A binder to the DUF1934 domain-containing protein from [Eubacterium] infirmum has to cover strands and loops where aromatic and aliphatic side chains lie among arginines and glutamates. The chemical problem is to bury the nonpolar surface without stranding those charges or leaving backbone groups unpaired.

The target sequence was: MKDITIKITGKRFVGDNVEEELEFVSDGMMFDKGGAKYYIYEESEFSGFPGCKTSLKLTDTSLRMKRIGDSSEYGSVLEFETGKRFKSNYSTPYGSMSLEVLTNSIKRELSPEGYGKITLEYDISLRGMIEGRNELAIEIMQ

The starting design was a helical minibinder of 89 residues: MSYRELKEEFRKLYLELIEEIKELVKKIKNPELREEYRKLALIFAGADPDDMFDVAALIYGGGGFPSEKALKAFLKALRRIFEKAVEED

This is the structural model for those sequences.
Amino acid sequence: MKDITIKITGKRFVGDNVEEELEFVSDGMMFDKGGAKYYIYEESEFSGFPGCKTSLKLTDTSLRMKRIGDSSEYGSVLEFETGKRFKSNYSTPYGSMSLEVLTNSIKRELSPEGYGKITLEYDISLRGMIEGRNELAIEIMQ
Amino acid sequence: MSYRELKEEFRKLYLELIEEIKELVKKIKNPELREEYRKLALIFAGADPDDMFDVAALIYGGGGFPSEKALKAFLKALRRIFEKAVEED
């Protein structure tokens, strides 16, 4: 288990223009378990989820992002695998809504030890009606 | 504005938007279209605003802590769904 610094940069695009951008840096840990690489980092007041941790599970083909310690269950787990669409359903008394993630690419620029950069490009939508095209860059240092 | 304050402001704006959406649905003249959008409005009305805050952050906030601008853009996009139904009625 190794201490790391993680830099997260999130961008939302409309056409070729960046319409929203978020950047934060946090302390975390890296370890191997069950054939996957794990990155765990602490959220902060600046990242919007004080008291929570985010777990990234990286395999050869996929990335799973899970927020731990959040009371909200909807959207707390996101799964990314290139060319795949993952759905999660949210039930209300009057019907359900689907949150859908289509992963366009996962770019991995990591050393054998696990340091470097992961870049996700994905589309995310609520009921196919409210959509975003996003890039999430995860830089693992030290 | 703190995360807690931003989330509380979003809850207020979301609930106000739901009431405005209900009024927009009433303006739809085609009865089949009106019933379709009434059902859709009920689904959003039944959603927990805290969950919708998280959804807005995921879709419009770049996957992290959303700006006030991103949250308002999400609410505007949601309202626009129902405004278009009225315009295309």
């Amino acid at each position: 288990m190794k201490d790391i610094t993680i830099k997260i940069t999130g961008k939302r695009f409309v056409g070729d223009n960046v319409e929203e951008e978020l950047e934060f840096v946090s302390d975390g840990m890296m370890f191997d378990k069950g054939g996957a690489k794990y990155y765990i980092y602490e959220e902060s007041e600046f990242s919007g989820f004080p008291g929570c941790k985010t777990s990234l599970k990286l395999t050869d083909t996929s990335l799973r992002m899970k927020r731990i310690g959040d009371s909200s269950e909807y959207g707390s787990v996101l799964e990314f695998e290139t060319g795949k669409r993952f759905k999660s359903n949210y039930s209300t008394p009057y019907g359900s809504m689907s949150l859908e993630v289509l992963t366009n690419s996962i770019k991995r620029e990591l050393s054998p030890e696990g340091y470097g950069k992961i870049t996700l490009e994905y589309d995310i939508s609520l009921r196919g009606m409210i959509e975003g095209r996003n890039e999430l860059a995860i830089e693992i240092m030290q | 504005m703190s995360y807690r304050e931003l989330k509380e402001e979003f809850r207020k704006l979301y609930l106000e938007l739901i009431e405005e959406i209900k009024e927009l649905v009433k303006k739809i003249k085609n009865p089949e279209l009106r019933e379709e959008y009434r059902k859709l409005a009920l689904i959003f009305a039944g959603a927990d605003p805290d969950d919708m805050f998280d959804v807005a952050a995921l879709i419009y906030g770049g996957g992290g802590f959303p700006s006030e601008k991103a949250l308002k853009a999400f609410l505007k996009a949601l309202r626009r769904i129902f405004e278009k139904a009225v315009e295309e009625d």

All structures and binding outcomes described here were computed, and none was measured. Each mutant was made from, and compared with, the best design up to that point, called the working design.

## Mutant 1: A70S and A73S

In the binder's fourth helix, Ala70 lay against target Glu20, while Ala73 had no lasting contact. Replacing both with serine was computed to be neutral, and the changes were not kept. Ser70 only grazed target Glu20, and Ser73 only grazed target Arg12. Neither hydroxyl found a hydrogen bond to the target, suggesting that these positions were peripheral.

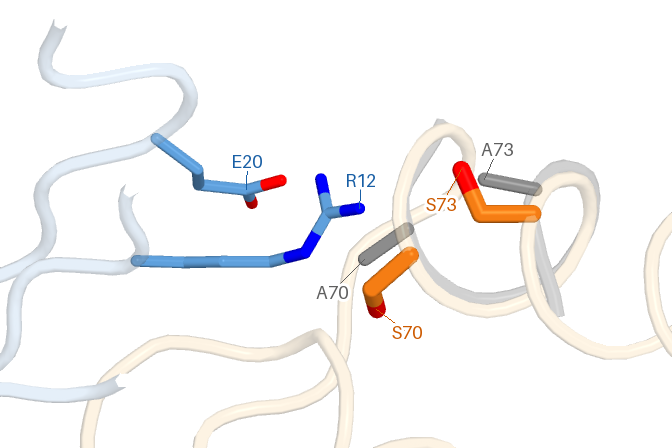
A70S and A73S near target Arg12 and Glu20, with old side chains in gray, new ones in orange and target residues in blue. Each close-up shows one of several predicted models, with close polar atoms joined by dashes; some don't hold up in repeat predictions, and the text doesn't count them.

## Mutant 2: Y60H, F65L and I81V

Binder Tyr60, in the third helix, touched target Arg12 and Ile130. Phe65, in the following loop, met target Ser47 and Gly48, and Ile81, in the fourth helix, met target Met129 and Ile130. The computed outcome was essentially unchanged, so the starting design stayed. His60 retained a backbone hydrogen bond to target Arg12, but both it and Val81 lost target Ile130. Leu65 reached target Leu22 and Phe24, which may have offset those losses.

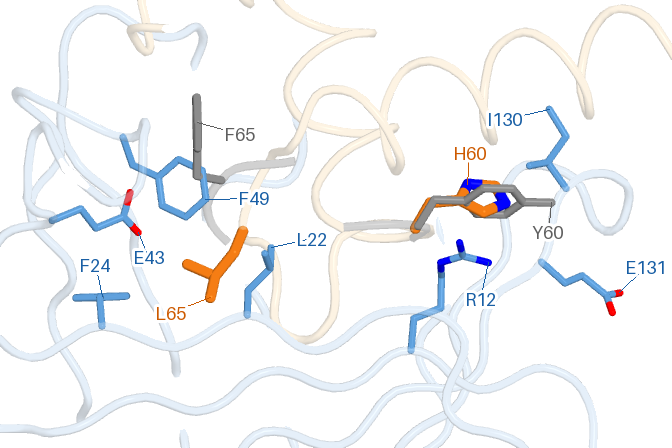
F65L and Y60H with target Arg12, Leu22, Phe24 and Ile130.

## Mutant 3: A47V, D51E and F74R

Binder loop residue Ala47 brushed target Tyr90, Thr92 and Met97. Asp51, in the third helix, hydrogen-bonded to target Ser72 and Tyr90, and Phe74, in the fourth, rested on target Ile130. This combination was computed to be strongly unfavorable and was dropped. The binder shifted, with Val47 against target Tyr90 and Met97 and Glu51 no longer bonded to target Ser72. Arg74 formed a salt bridge with target Glu20 but sat near the similarly charged target Arg12. Trading a hydrophobic contact for this mixed environment may have been costly, although no change was isolated.

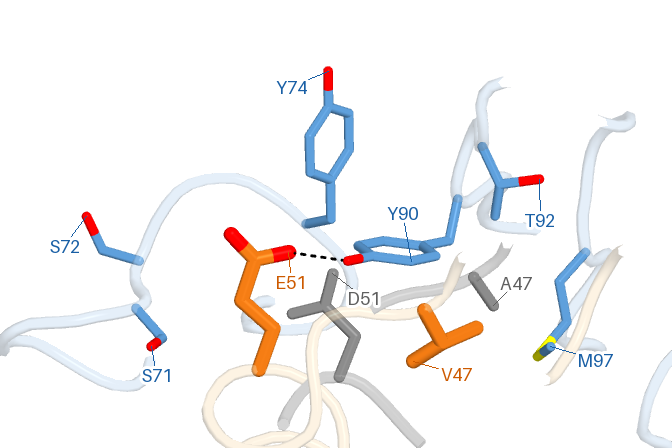
D51E and A47V with target Ser72, Tyr74, Tyr90 and Met97.

## Mutant 4: S67G

Ser67, in the binder loop before the fourth helix, hydrogen-bonded to target Glu20. Glycine here was computed to be unfavorable and was not retained. Gly67 made no lasting contact, and new backbone bonds from the loop to target Tyr122 and Arg67 evidently did not compensate. The serine probably helped both by pairing with the carboxylate and by limiting loop flexibility.

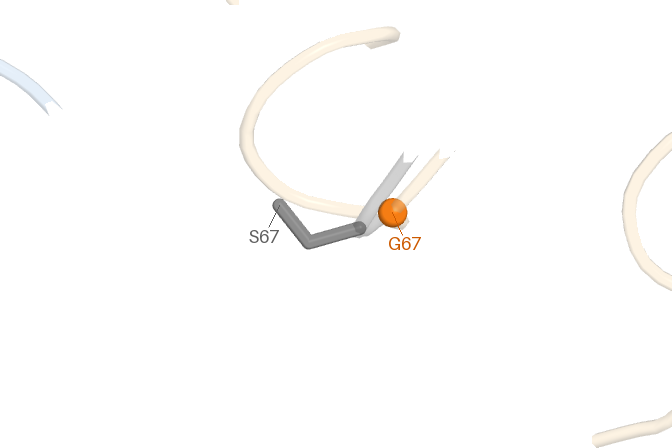
S67G with the old binder laid onto the new pose, where no target residue is close enough to be drawn.

## Mutant 5: L40S

Leu40, in the binder's second helix, lay across target Arg127 and Met129. The computed effect of serine was negligible, leaving the working design as it was. Ser40 gave up the methionine contact but hydrogen-bonded to target Arg127, apparently an even exchange.

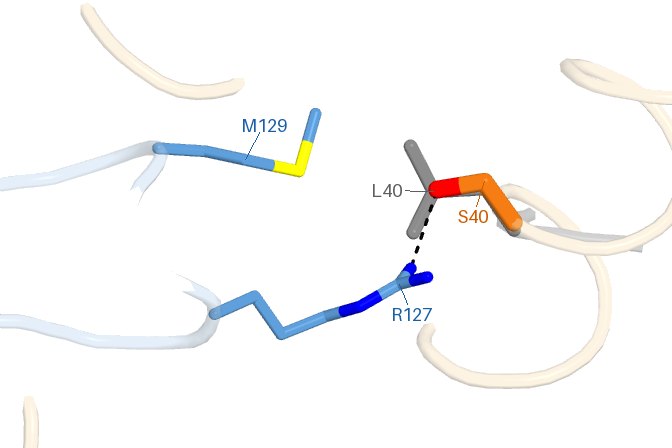
L40S beside target Arg127 and Met129.

## Mutant 6: D54V and V55I

In the binder's third helix, Asp54 hydrogen-bonded to target Ser72 but lay near the negative charge of target Asp70. Binder Val55 touched target Tyr74 and Leu126. Together the changes were computed to be favorable, and this mutant became the working design. Val54 met target Phe49 and Tyr74, while Ile55 kept the valine's partners and added target Tyr90. Relief of repulsion and fuller packing against aromatic rings were both plausible causes, and the two could not be separated.

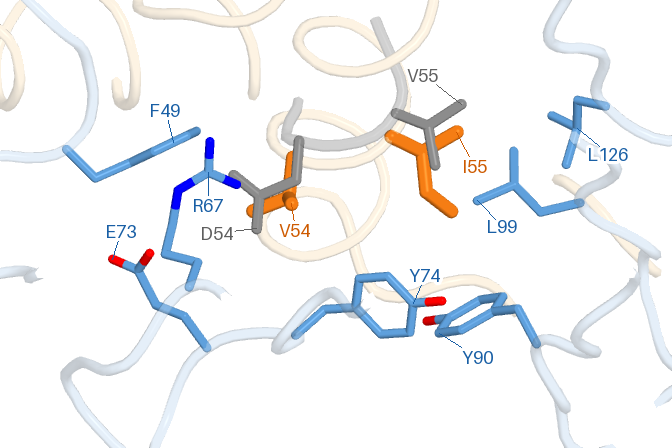
V55I and D54V with target Phe49, Tyr74, Tyr90 and Leu126.

## Mutant 7: M52L

Met52, also in the binder's third helix, now only skimmed target Met97 and Leu126. Leucine was computed to make no real difference and was not adopted. Leu52 settled against target Tyr90, suggesting that either nonpolar side chain served about equally well.

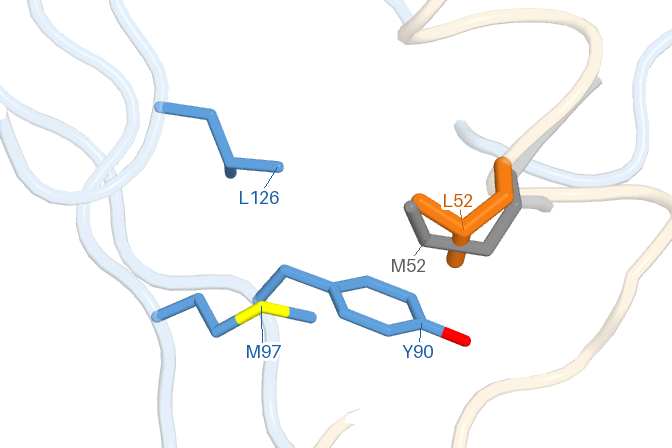
M52L near target Tyr90, Met97 and Leu126.

## Mutant 8: I43E

Ile43, in the binder's second helix, contacted target Tyr94, Gly95 and Met97. The change to glutamate was computed to be favorable and was carried forward. Glu43 stayed against target Met97 and formed a salt bridge with target Arg127. Its methylene groups probably preserved some packing while its carboxylate paired with a charge that isoleucine could not use.

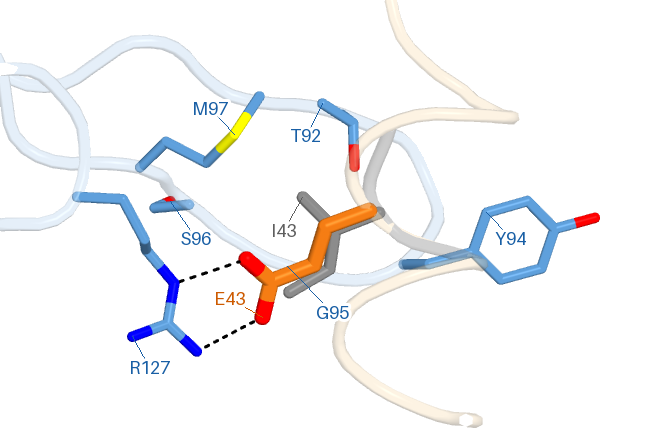
I43E with target Tyr94, Gly95, Met97 and Arg127.

## Mutant 9: D51Y, G62Q and F74L

Binder Asp51 hydrogen-bonded to target Ser72 and Tyr90, and the backbone of loop residue Gly62 bonded to target Lys11 and Asn134. Binder Phe74 touched target Leu126 and Ile130. The computed result was unfavorable, so the mutant was set aside. The binder moved, placing Tyr51 against target Tyr74, Tyr90 and Leu126, and Gln62 against target Gly10 and Leu22. Both positions lost their hydrogen bonds, and Leu74 scarcely reached target Ile130. Any of these losses could have outweighed the new packing.

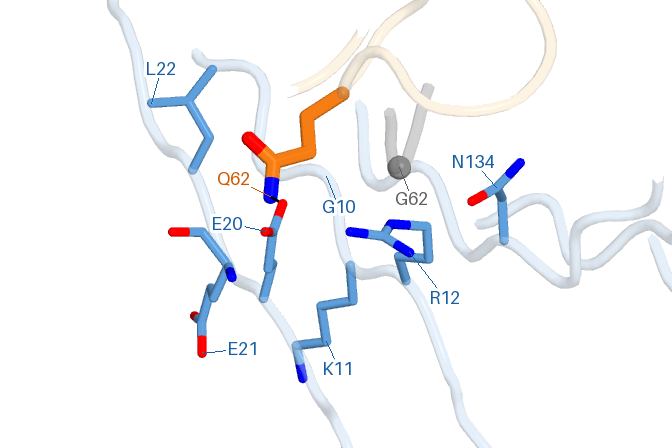
G62Q with target Gly10, Lys11, Leu22 and Asn134.

## Mutant 10: F44T

The ring of Phe44, in the binder's second helix, covered target Met97 and Leu126. Threonine was computed to be unfavorable, and phenylalanine was retained. Thr44 made only glancing contact with target Met97 and Arg127, and binder Ala47 and Met52 lost target Tyr90. The smaller, polar side chain probably left this hydrophobic patch underfilled.

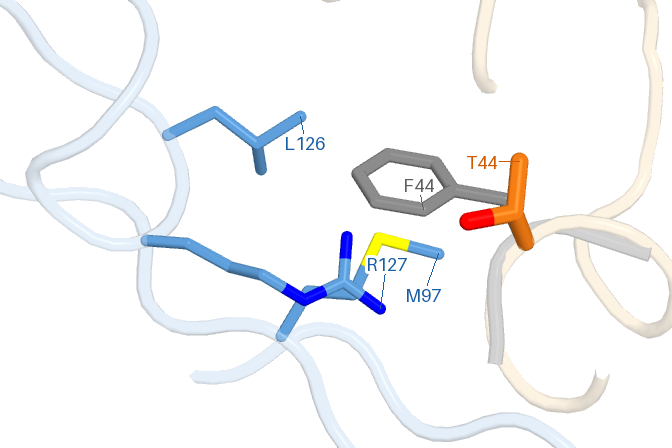
F44T near target Met97, Leu126 and Arg127.

## Mutant 11: F65Y

Binder Phe65 by now lay among target Ile8, Gly10, Leu22, Glu23, Phe24 and Ser47. Adding a hydroxyl was computed to be neutral, and the working design stood. Tyr65 occupied much the same site, reached target Phe49 and hydrogen-bonded to target Glu43. That bond may have done little more than repay the cost of taking polar groups out of water.

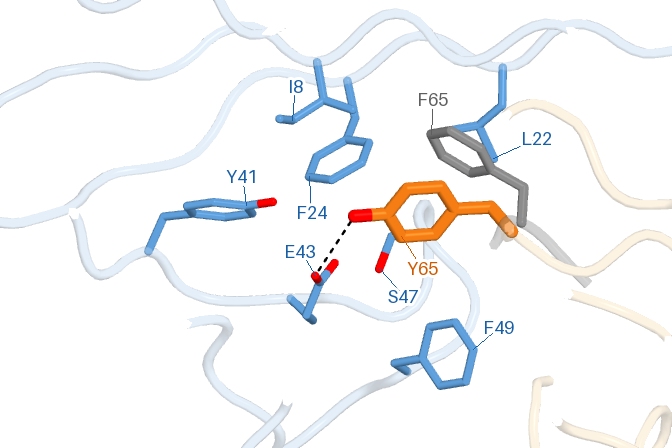
F65Y with target Ile8, Leu22, Phe24, Glu43 and Phe49.

## Mutant 12: G62P, F65Y and L71N

Binder Gly62 made backbone bonds to target Lys11 and Asn134, and Phe65 sat by target Ile8, Leu22 and Phe24. Leu71, in the binder's fourth helix, had no persistent target contact. The set was computed to be favorable, and all three changes entered the working design. Pro62 lay against target Lys11, Glu20, Glu21 and Leu22, while the backbones of binder Gly61 and Gly63 bonded to target Asn134. Tyr65 again bonded to target Glu43, and Asn71 stayed clear of the target. Since F65Y alone had been neutral, packing and loop stiffening by proline offered a likely explanation, but G62P was not tested alone.

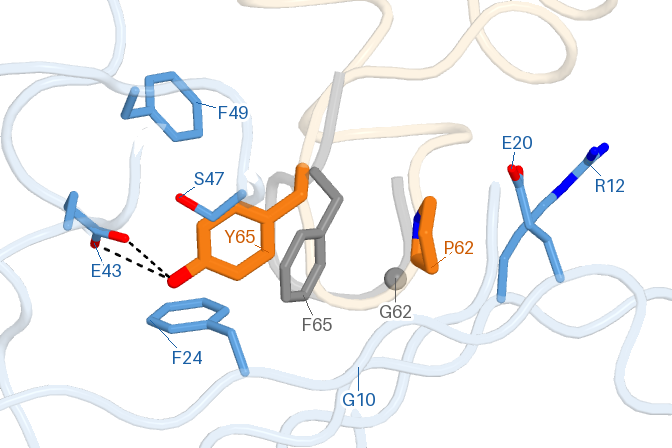
F65Y and G62P with target Glu20, Phe24, Glu43 and Phe49.

## Mutant 13: A47W, I59E and G63W

Binder Ala47 touched target Tyr90, and Ile59, in the third helix, lay against target Ile124, Ile130 and Glu131. The backbones of binder Ile59 and Gly63 bonded to target Asn134. Computed to be strongly unfavorable, this mutant was discarded. Trp47 spread over target Tyr74, Tyr90, Thr92 and Met97, and Trp63 reached target Tyr41, Met65, Phe80, Tyr122 and Leu136. Glu59 bonded to the backbone of target Leu126, but positions 59 and 63 both lost target Asn134. A carboxylate in a largely nonpolar site may have been responsible, as may the bulk of either tryptophan.

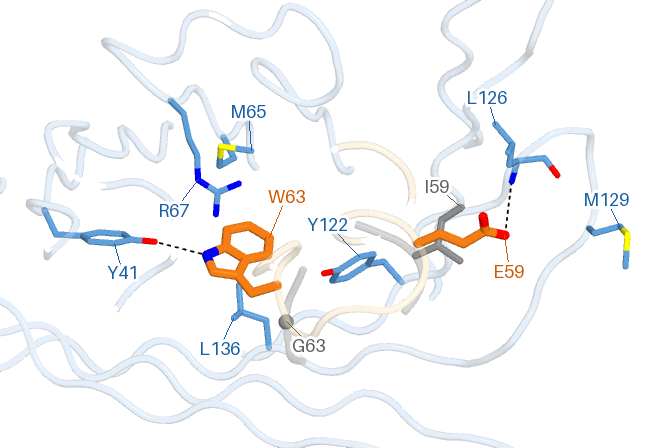
G63W and I59E with target Tyr41, Tyr122, Leu126 and Leu136.

## Mutant 14: I55M

Binder Ile55 nestled among target Tyr74, Tyr90 and Leu126. Methionine left the computed outcome about level and was not kept. Met55 preserved those contacts and extended to target Leu99, but binder Phe44 lost target Leu126. The site appeared to accept either hydrophobic shape.

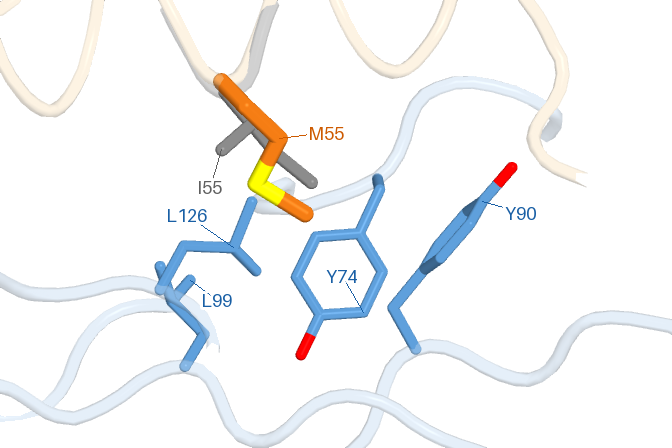
I55M among target Tyr74, Tyr90, Leu99 and Leu126.

## Mutant 15: E43D and Y60R

Binder Glu43 touched target Met97 and paired with target Arg127. Binder Tyr60 lay along target Arg12, Ile130, Glu131 and Gly132, and hydrogen-bonded to the Glu131 backbone. The pair was computed to be strongly unfavorable and was not taken further. Asp43 kept both the packing and the salt bridge, whereas Arg60 left all the tyrosine's partners for a salt bridge with target Glu20 and a backbone bond to target Tyr122. This pointed to Y60R as the likelier cause, without isolating it.

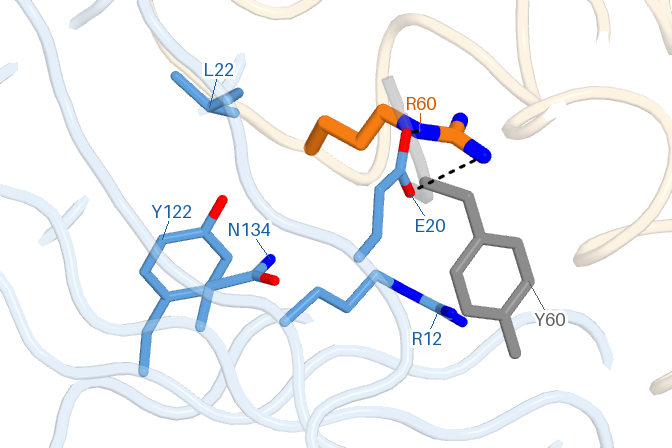
Y60R with the old binder laid onto the new pose, shown with target Arg12, Glu20 and Tyr122.

## Mutant 16: Y65A

Binder Tyr65 contacted target Ile8, Leu22, Phe24 and Phe49 and hydrogen-bonded to target Glu43. Removing its ring was computed to be roughly neutral, and the working design was unchanged. Ala65 merely brushed target Leu22, Ser47 and Gly48. The contacts did not explain why so large a loss was tolerated.

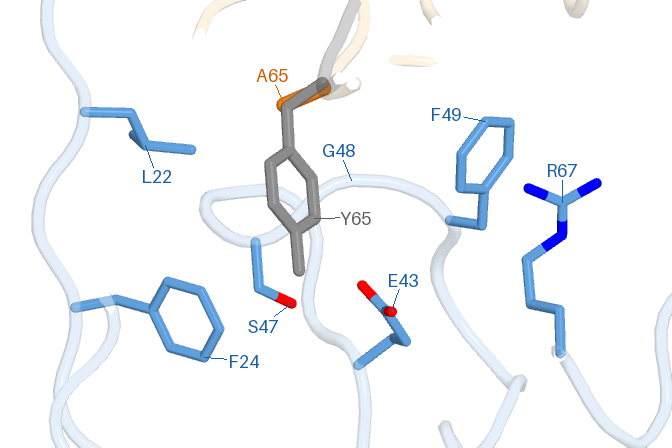
Y65A near target Leu22, Phe24, Glu43 and Phe49.

## What the predictions favored

The best design was mutant 12, which carried I43E, D54V, V55I, G62P, F65Y and L71N. It was computed to be far more favorable than the starting design, with a confidently predicted interface.

Its sequence was: MSYRELKEEFRKLYLELIEEIKELVKKIKNPELREEYRKLALEFAGADPDDMFVIAALIYGPGGYPSEKANKAFLKALRRIFEKAVEED

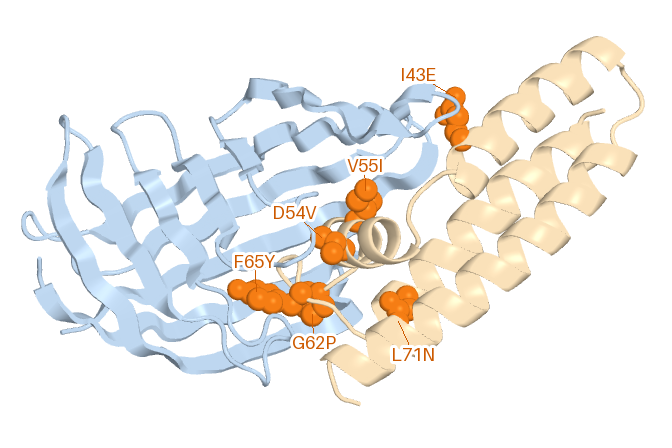
The whole final complex, with the target in pale blue, the binder in pale orange and side chains that differ from the start as orange spheres.

The predictions favored hydrophobic coverage of target Tyr74, Tyr90, Met97 and Leu126, with a large side chain such as phenylalanine at binder position 44 and isoleucine or methionine at 55. Valine at 54 was preferred to aspartate when paired with Ile55. Binder Ile59, Tyr60, Phe74 and Ile81 carried the adjoining contact with target Ile130.

Among polar contacts, single changes supported glutamate at binder position 43, facing target Arg127, and serine at 67, facing target Glu20. The best design also kept binder Asp51 bonded to target Ser72 and Tyr90, and had Pro62 between glycines whose backbones bonded to target Asn134. Binder positions 40, 52, 65, 70 and 73 tolerated the replacements tried.

The predictions argued most directly against threonine at binder position 44 and glycine at 67. On evidence from combined changes only, they also disfavored charged side chains at 59, 60 and 74, longer ones at 51 and added bulk at 47 and 63, even where these made new contacts or salt bridges.